Side-chain swaps in a nanobody against a bacterial nucleotidyltransferase domain

The target is a polymerase beta nucleotidyltransferase domain-containing protein from a Bacillota bacterium, and the sequence here may be just one domain of it. The site combines a hydrophobic patch with acidic side chains and a lysine-rich loop.

Target sequence: MNIMDLIDKNKKNIIKVAKKYNIEKVKVSALTKKGKKFKDKDIKLLISFNGENTLYDLLSFKKEINDILKRNIDVSTIESIHPDLRKHINETIEIL

Starting nanobody: EVQLVESGGGLVQAGGSLRLSCVASGITVEDYWLAWYRQPPGNERDWVATIFSRFTNYADSVKGRFTVSRDNAKNTLYLQMNSLEPEDTATYYCWDKQNEIWGQGTLVTVSS

In silico complex, binder last:
Amino acid sequence: MNIMDLIDKNKKNIIKVAKKYNIEKVKVSALTKKGKKFKDKDIKLLISFNGENTLYDLLSFKKEINDILKRNIDVSTIESIHPDLRKHINETIEIL
Amino acid sequence: EVQLVESGGGLVQAGGSLRLSCVASGITVEDYWLAWYRQPPGNERDWVATIFSRFTNYADSVKGRFTVSRDNAKNTLYLQMNSLEPEDTATYYCWDKQNEIWGQGTLVTVSS
């Protein structure tokens, strides 16, 4: 079962955990890979907190999500993305 | 070699509908992160819709009017456009995120 199927099956639980950490946006992003299907390592969650947050909040969210998915998916804030790449955020897949 | 070929564009009256097709070769539409973009005359390309796996997403300006889908047997991506407005006039492009390949585009003109 690939990571996208796991995200879809666990969407409600992901949303619950996101709300627990005051996360207002959860997006799925992928690294560009020429001629290849996405692998788990290519998939990344991009999140936005509602208000202030700590590194502990980010790491705790990442841990809970990966416990749910039984994977090691990368999680980053939307604000940490290089400005040149931000124009592509709208084309990402929205969970929350 | 990856190729994307759009078709189905044309002249349509406001309020009308149109379905665009994007036939792919060198990839399988089922397995790839694909999108529709559009370029209004004299403007930059704007994102319209994304499909990957069972997930879709739409620009706010087209939500509820446009639907992206695919036919895996025909290896084709579709964009169903309903309730068309003159502001939807643009060249529409199919985009493969993974190979960074654009199609050649298909022109849609919506008259009032």

Residues are numbered sequentially along each chain, with no antibody scheme. All structures and outcomes here are computed, and none is measured.

At the start, nanobody Trp33, Phe52 and Phe55 together cover the patch formed by target Met4, Phe38 and Ile93. Framework Tyr37 and Trp47 meet target Glu91, while CDR3 runs along the lysine-rich loop. Every swap is in the nanobody and is made on the parent sequence, meaning the best design so far.

The first design pairs R54S in CDR2 with E100I in CDR3, and predicted affinity is about unchanged. The Arg54 salt bridge to target Asp8 becomes a serine hydrogen bond, and position 100 shifts its packing from target Thr32 to Gly35. Nanobody Ser53 gains a hydrogen bond to target Asp8, while Asp31 loses its salt bridge to target Lys37. Gains and losses may cancel, and the parent sequence stays.

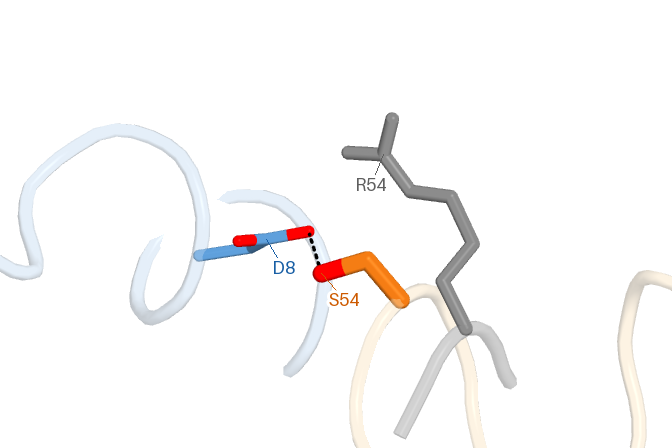
R54S beside target Asp8, with the old side chain gray, the new one orange and the target's residues blue. In every panel, a dashed line is a polar contact in that particular model; some don't hold up in repeat predictions, and the text doesn't count them.

Combining D31E in CDR1 with N99P in CDR3 is predicted to weaken binding. In the parent, Asp31 pairs with target Lys37 and Asn99 hydrogen-bonds to the backbone of target Gly35. The variant cannot be placed reliably, so its contacts are unknown. Glutamate keeps the charge, but proline cannot donate a hydrogen bond and may distort the loop.

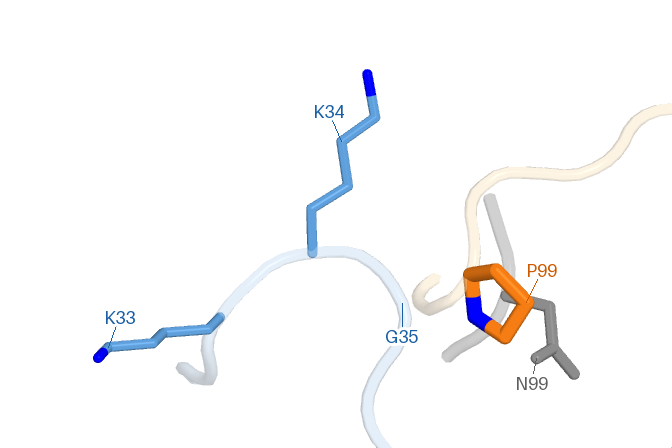
N99P with target Lys33, Lys34 and Gly35.

With F55R in CDR2 and N99R, predicted affinity is lower. Phe55 normally rests against target Met4, Ile7, Asp8 and Ile93. Arginine could in principle pair with that aspartate, but no dependable complex emerges, perhaps because the other neighbors are hydrophobic or because the Asn99 hydrogen bond is missed.

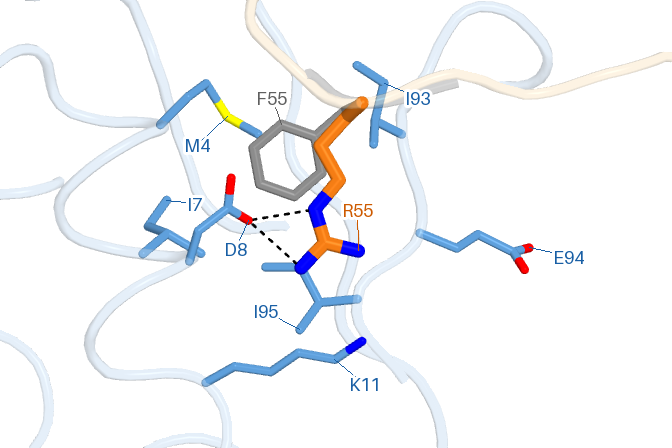
F55R among target Met4, Ile7, Asp8 and Ile93.

The design carrying F52M in CDR2 and N99K comes out behind in the prediction. Its docking is uncertain, whereas the parent's Phe52 lies against target Met4, Phe38 and Ile93. Flexible methionine may be a poor substitute for a flat ring, and Lys99 would bring positive charge to an already positive target loop.

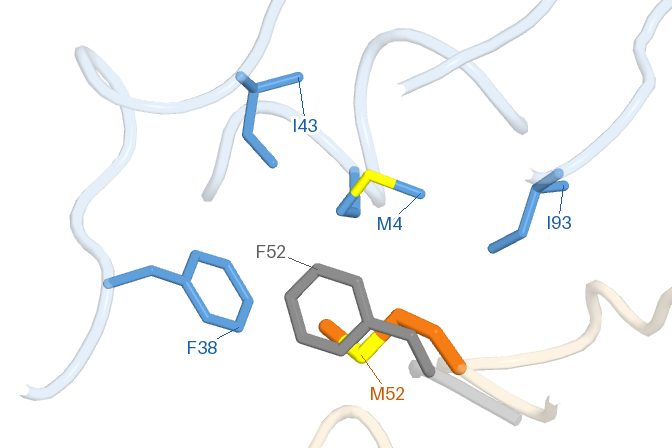
F52M near target Met4, Phe38, Ile43 and Ile93.

Making F52Q, F55T and E100Y together is expected to reduce affinity. Both CDR2 rings on the hydrophobic patch become polar, and a bulky ring replaces the glutamate that touches target Thr32. No clear binding mode remains, plausibly because the patch loses much of its cover.

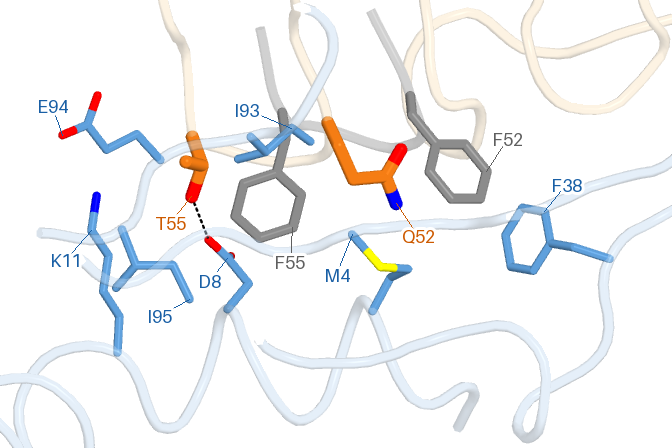
F55T and F52Q with target Met4, Asp8, Phe38 and Ile93.

Predicted affinity is lower for F52R plus its neighbor S53P. Ser53 only grazes target Met4 and Asp5, so it has little contact to lose. With no trustworthy complex to inspect, the suspects are a charge on the hydrophobic patch and a proline constraining CDR2.

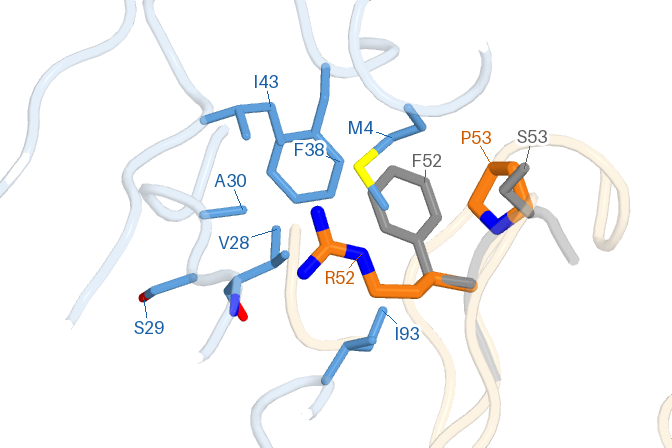
F52R and S53P, overlaid on the parent's pose, near target Met4, Phe38 and Ile93.

Pairing F52R with S53T is predicted to weaken binding. Again the nanobody finds no settled position. Threonine is a mild replacement for serine, which points to the lost Phe52 packing as the shared problem, although F52R is never tested alone.

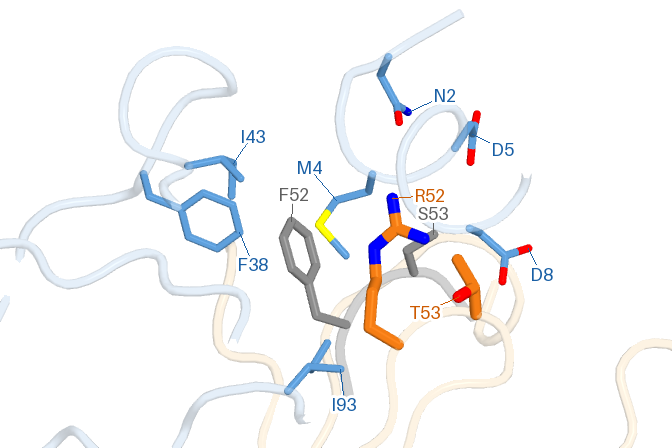
F52R and S53T with target Met4, Asp5, Phe38 and Ile93.

A design with V29S in CDR1 and N57S in CDR2 comes out ahead in the prediction. Position 29 makes no consistent target contact either way. Asn57 hydrogen-bonds to the backbone of target Thr92 and touches Glu94, whereas Ser57 sits against target Ile93. Nanobody Lys63 now forms a salt bridge with target Glu94, and Lys97 reaches target Phe38. The smaller serine may let this edge settle, though the credit cannot be divided. Both swaps enter the parent sequence.

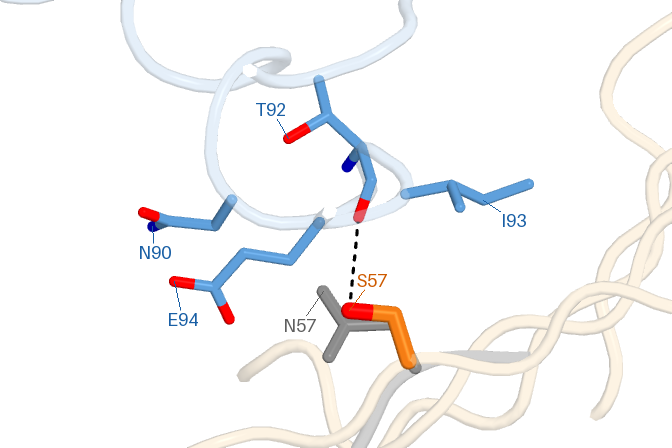
N57S alongside target Asn90, Thr92, Ile93 and Glu94.

On that parent, T50F in CDR2, F55D and E100Y give much lower predicted affinity. Thr50 hydrogen-bonds to the backbone of target Glu91 and touches Ile93, and phenylalanine lacks its hydroxyl and may crowd the spot. Asp55 would put a negative charge near target Asp8 while removing hydrophobic packing. Either could explain why no convincing complex forms.

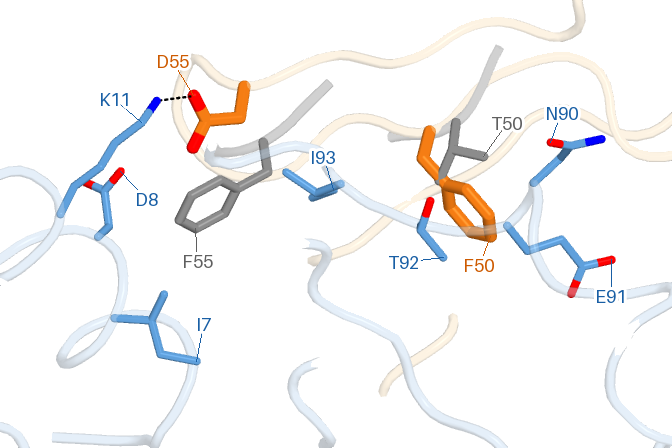
F55D and T50F with target Ile7, Asp8, Glu91 and Ile93.

F55Y with the CDR3 swaps K97F and Q98S is expected to reduce affinity sharply. In the parent, Lys97 forms a salt bridge with target Glu91, Gln98 makes a backbone hydrogen bond with target Gly35, and both lean on target Phe38. The variant's placement is unresolved. Phenylalanine cannot keep the salt bridge and serine offers less packing, so the added hydroxyl at 55 need not be the cause.

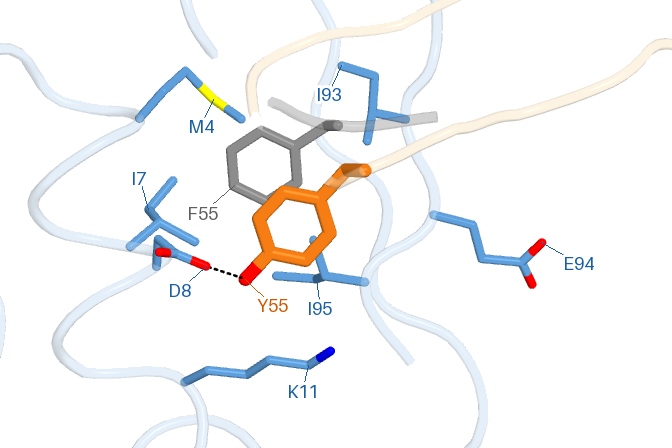
F55Y surrounded by target Met4, Ile7, Asp8 and Ile93.

Introducing F52Y, S53I and Q98N is predicted to strengthen binding. Tyr52 keeps a ring against target Met4 and Phe38, though it leaves Ile93, and Ile53 has no lasting contact. Asn98 retains the interactions with target Gly35 and Phe38 and adds a hydrogen bond to the backbone of target Lys36. The shorter amide may fit that loop better, but no swap is isolated. All three carry forward.

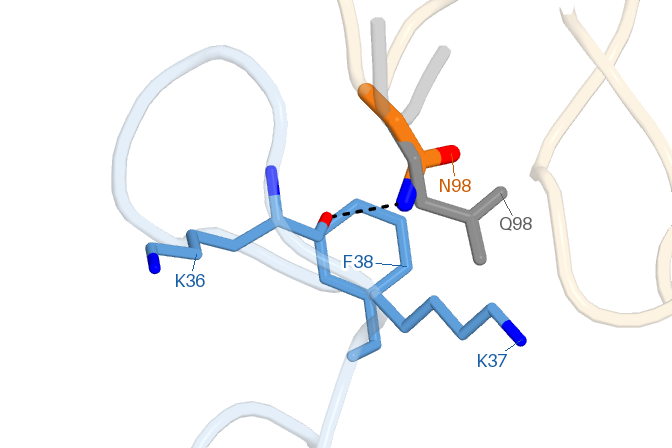
Q98N next to target Lys36, Lys37 and Phe38.

The Y52L and F55H design falls far behind in the prediction. The parent's rings together cover target Met4, Phe38 and Ile93, and without them the docking becomes unreliable. Leucine is not aromatic and histidine is smaller and more polar than phenylalanine, suggesting that this patch prefers broad, largely nonpolar rings.

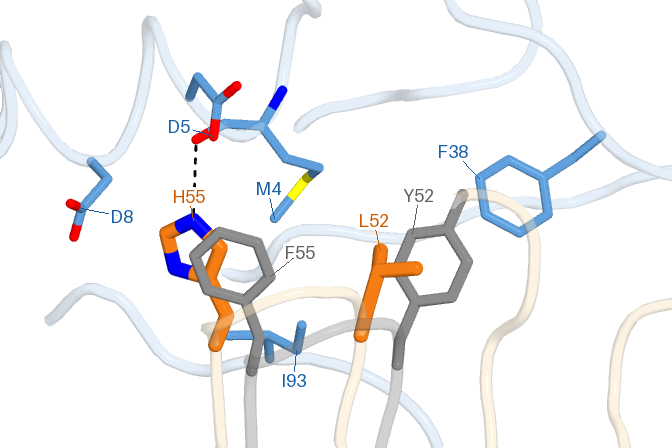
F55H and Y52L facing target Met4, Asp8, Phe38 and Ile93.

With L34M in CDR1 and E100L, predicted affinity is higher. Glu100 has no stable target contact in this parent, while Leu100 lies along target Gly35, Lys36 and Lys37. Lysines have long hydrocarbon stems, which may explain why leucine suits a charged loop. Position 34 stays off the target, but its neighbors Trp33 and Ala35 gain packing against target Glu91, so Met34 could help indirectly. Both swaps join the parent sequence.

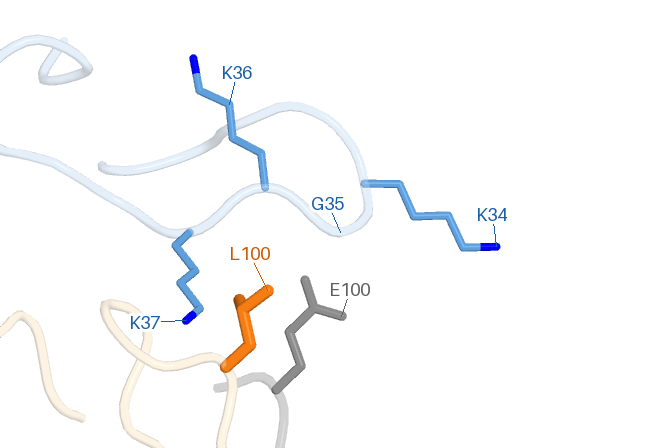
E100L along target Lys34, Gly35, Lys36 and Lys37.

Together, T50K and S57E are predicted to weaken binding greatly. Thr50 and Ser57 both touch target Ile93, and in this parent Ser57 also hydrogen-bonds to the backbone of target Thr92. The variant has no well-defined complex, probably because long, charged side chains fit poorly in this close-packed spot.

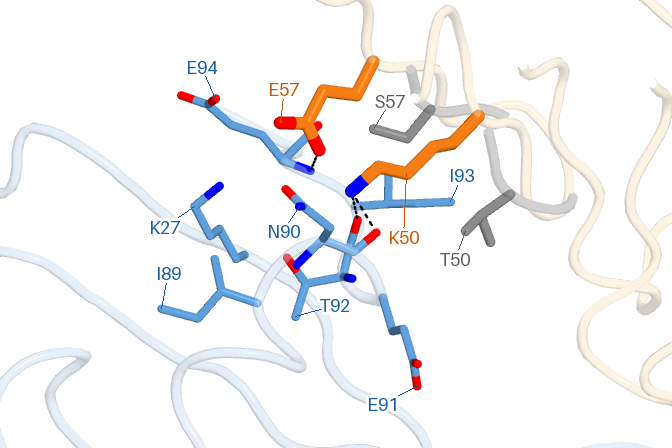
S57E and T50K near target Glu91, Thr92, Ile93 and Glu94.

For Y52D, F55M and K97R, predicted affinity is far lower. The parent's Tyr52 now hydrogen-bonds to target Asn2 and contacts Met4, Phe38 and Ile43, while Lys97 lies against target Ala30 and Phe38. No new contacts can be read with confidence. Aspartate on the hydrophobic patch looks the harshest change, so this says little about arginine at 97.

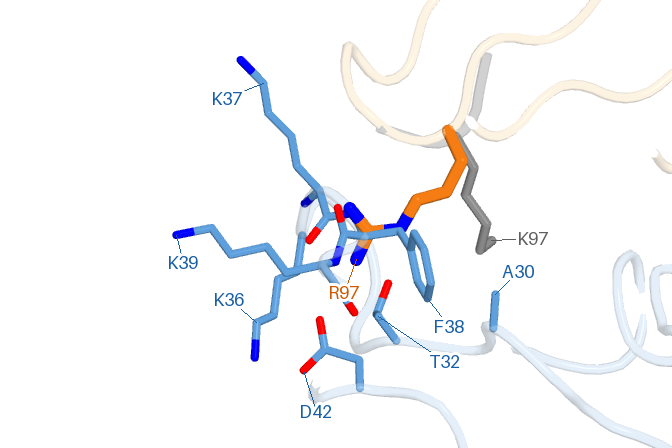
K97R, overlaid on the parent's pose, with target Ala30, Thr32, Phe38 and Asp42.

Y58R in CDR2 combined with K97W is expected to reduce affinity substantially. Tyr58 has no persistent target contact, so contacts cannot explain any part it plays. Tryptophan may be too bulky where slender Lys97 meets target Ala30 and Phe38, and could disturb the backbone hydrogen bond to the latter, but the variant's placement is too uncertain to tell.

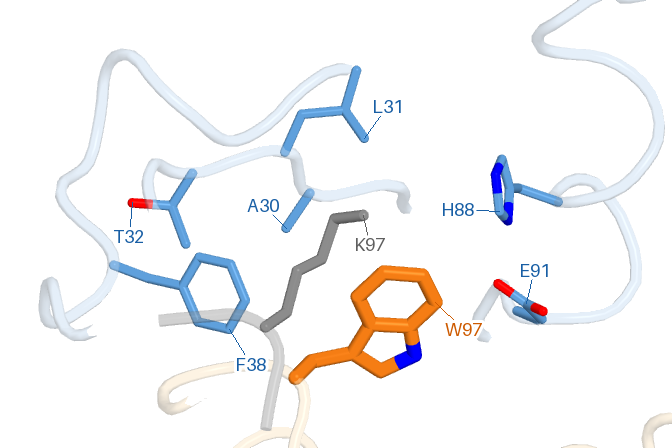
K97W among target Ala30, Leu31, Phe38 and Glu91.

The best design overall carries V29S, L34M, F52Y, S53I, N57S, Q98N and E100L. It comes out far ahead of the start in the prediction, with a moderately confident interface.

Final nanobody: EVQLVESGGGLVQAGGSLRLSCVASGITSEDYWMAWYRQPPGNERDWVATIYIRFTSYADSVKGRFTVSRDNAKNTLYLQMNSLEPEDTATYYCWDKNNLIWGQGTLVTVSS

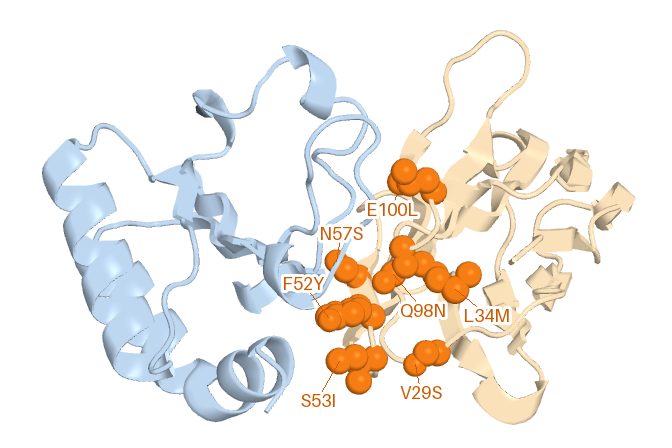
The whole final complex, with the target pale blue, the nanobody pale orange and side chains that differ from the start as orange spheres.

For this target, the predictions favor aromatic cover over Met4, Phe38 and Ile93, supplied by nanobody Trp33, Phe55 and tyrosine or phenylalanine at 52. Small hydroxyl-bearing residues at 50 and 57 fit beside target Ile93. Target Glu91 takes hydrogen bonds from nanobody Trp33, Tyr37 and Trp95, with Trp47 packed alongside. Positive charges suit the acidic edges, where Arg54 meets target Asp5 and Asp8 and Lys63 meets target Glu94, although Arg54 appears replaceable.

In CDR3, the predictions favor Lys97 against target Phe38, Asn98 bonding to the target backbone, and Leu100 along the lysine-rich loop. They disfavor designs with charged or nonaromatic residues at 52, bulky or charged ones at 50 and 57, or replacements for Phe55, Lys97 or Asn99. Since every design changes several residues at once, these preferences are inferences, best supported for the rings at 52 and 55.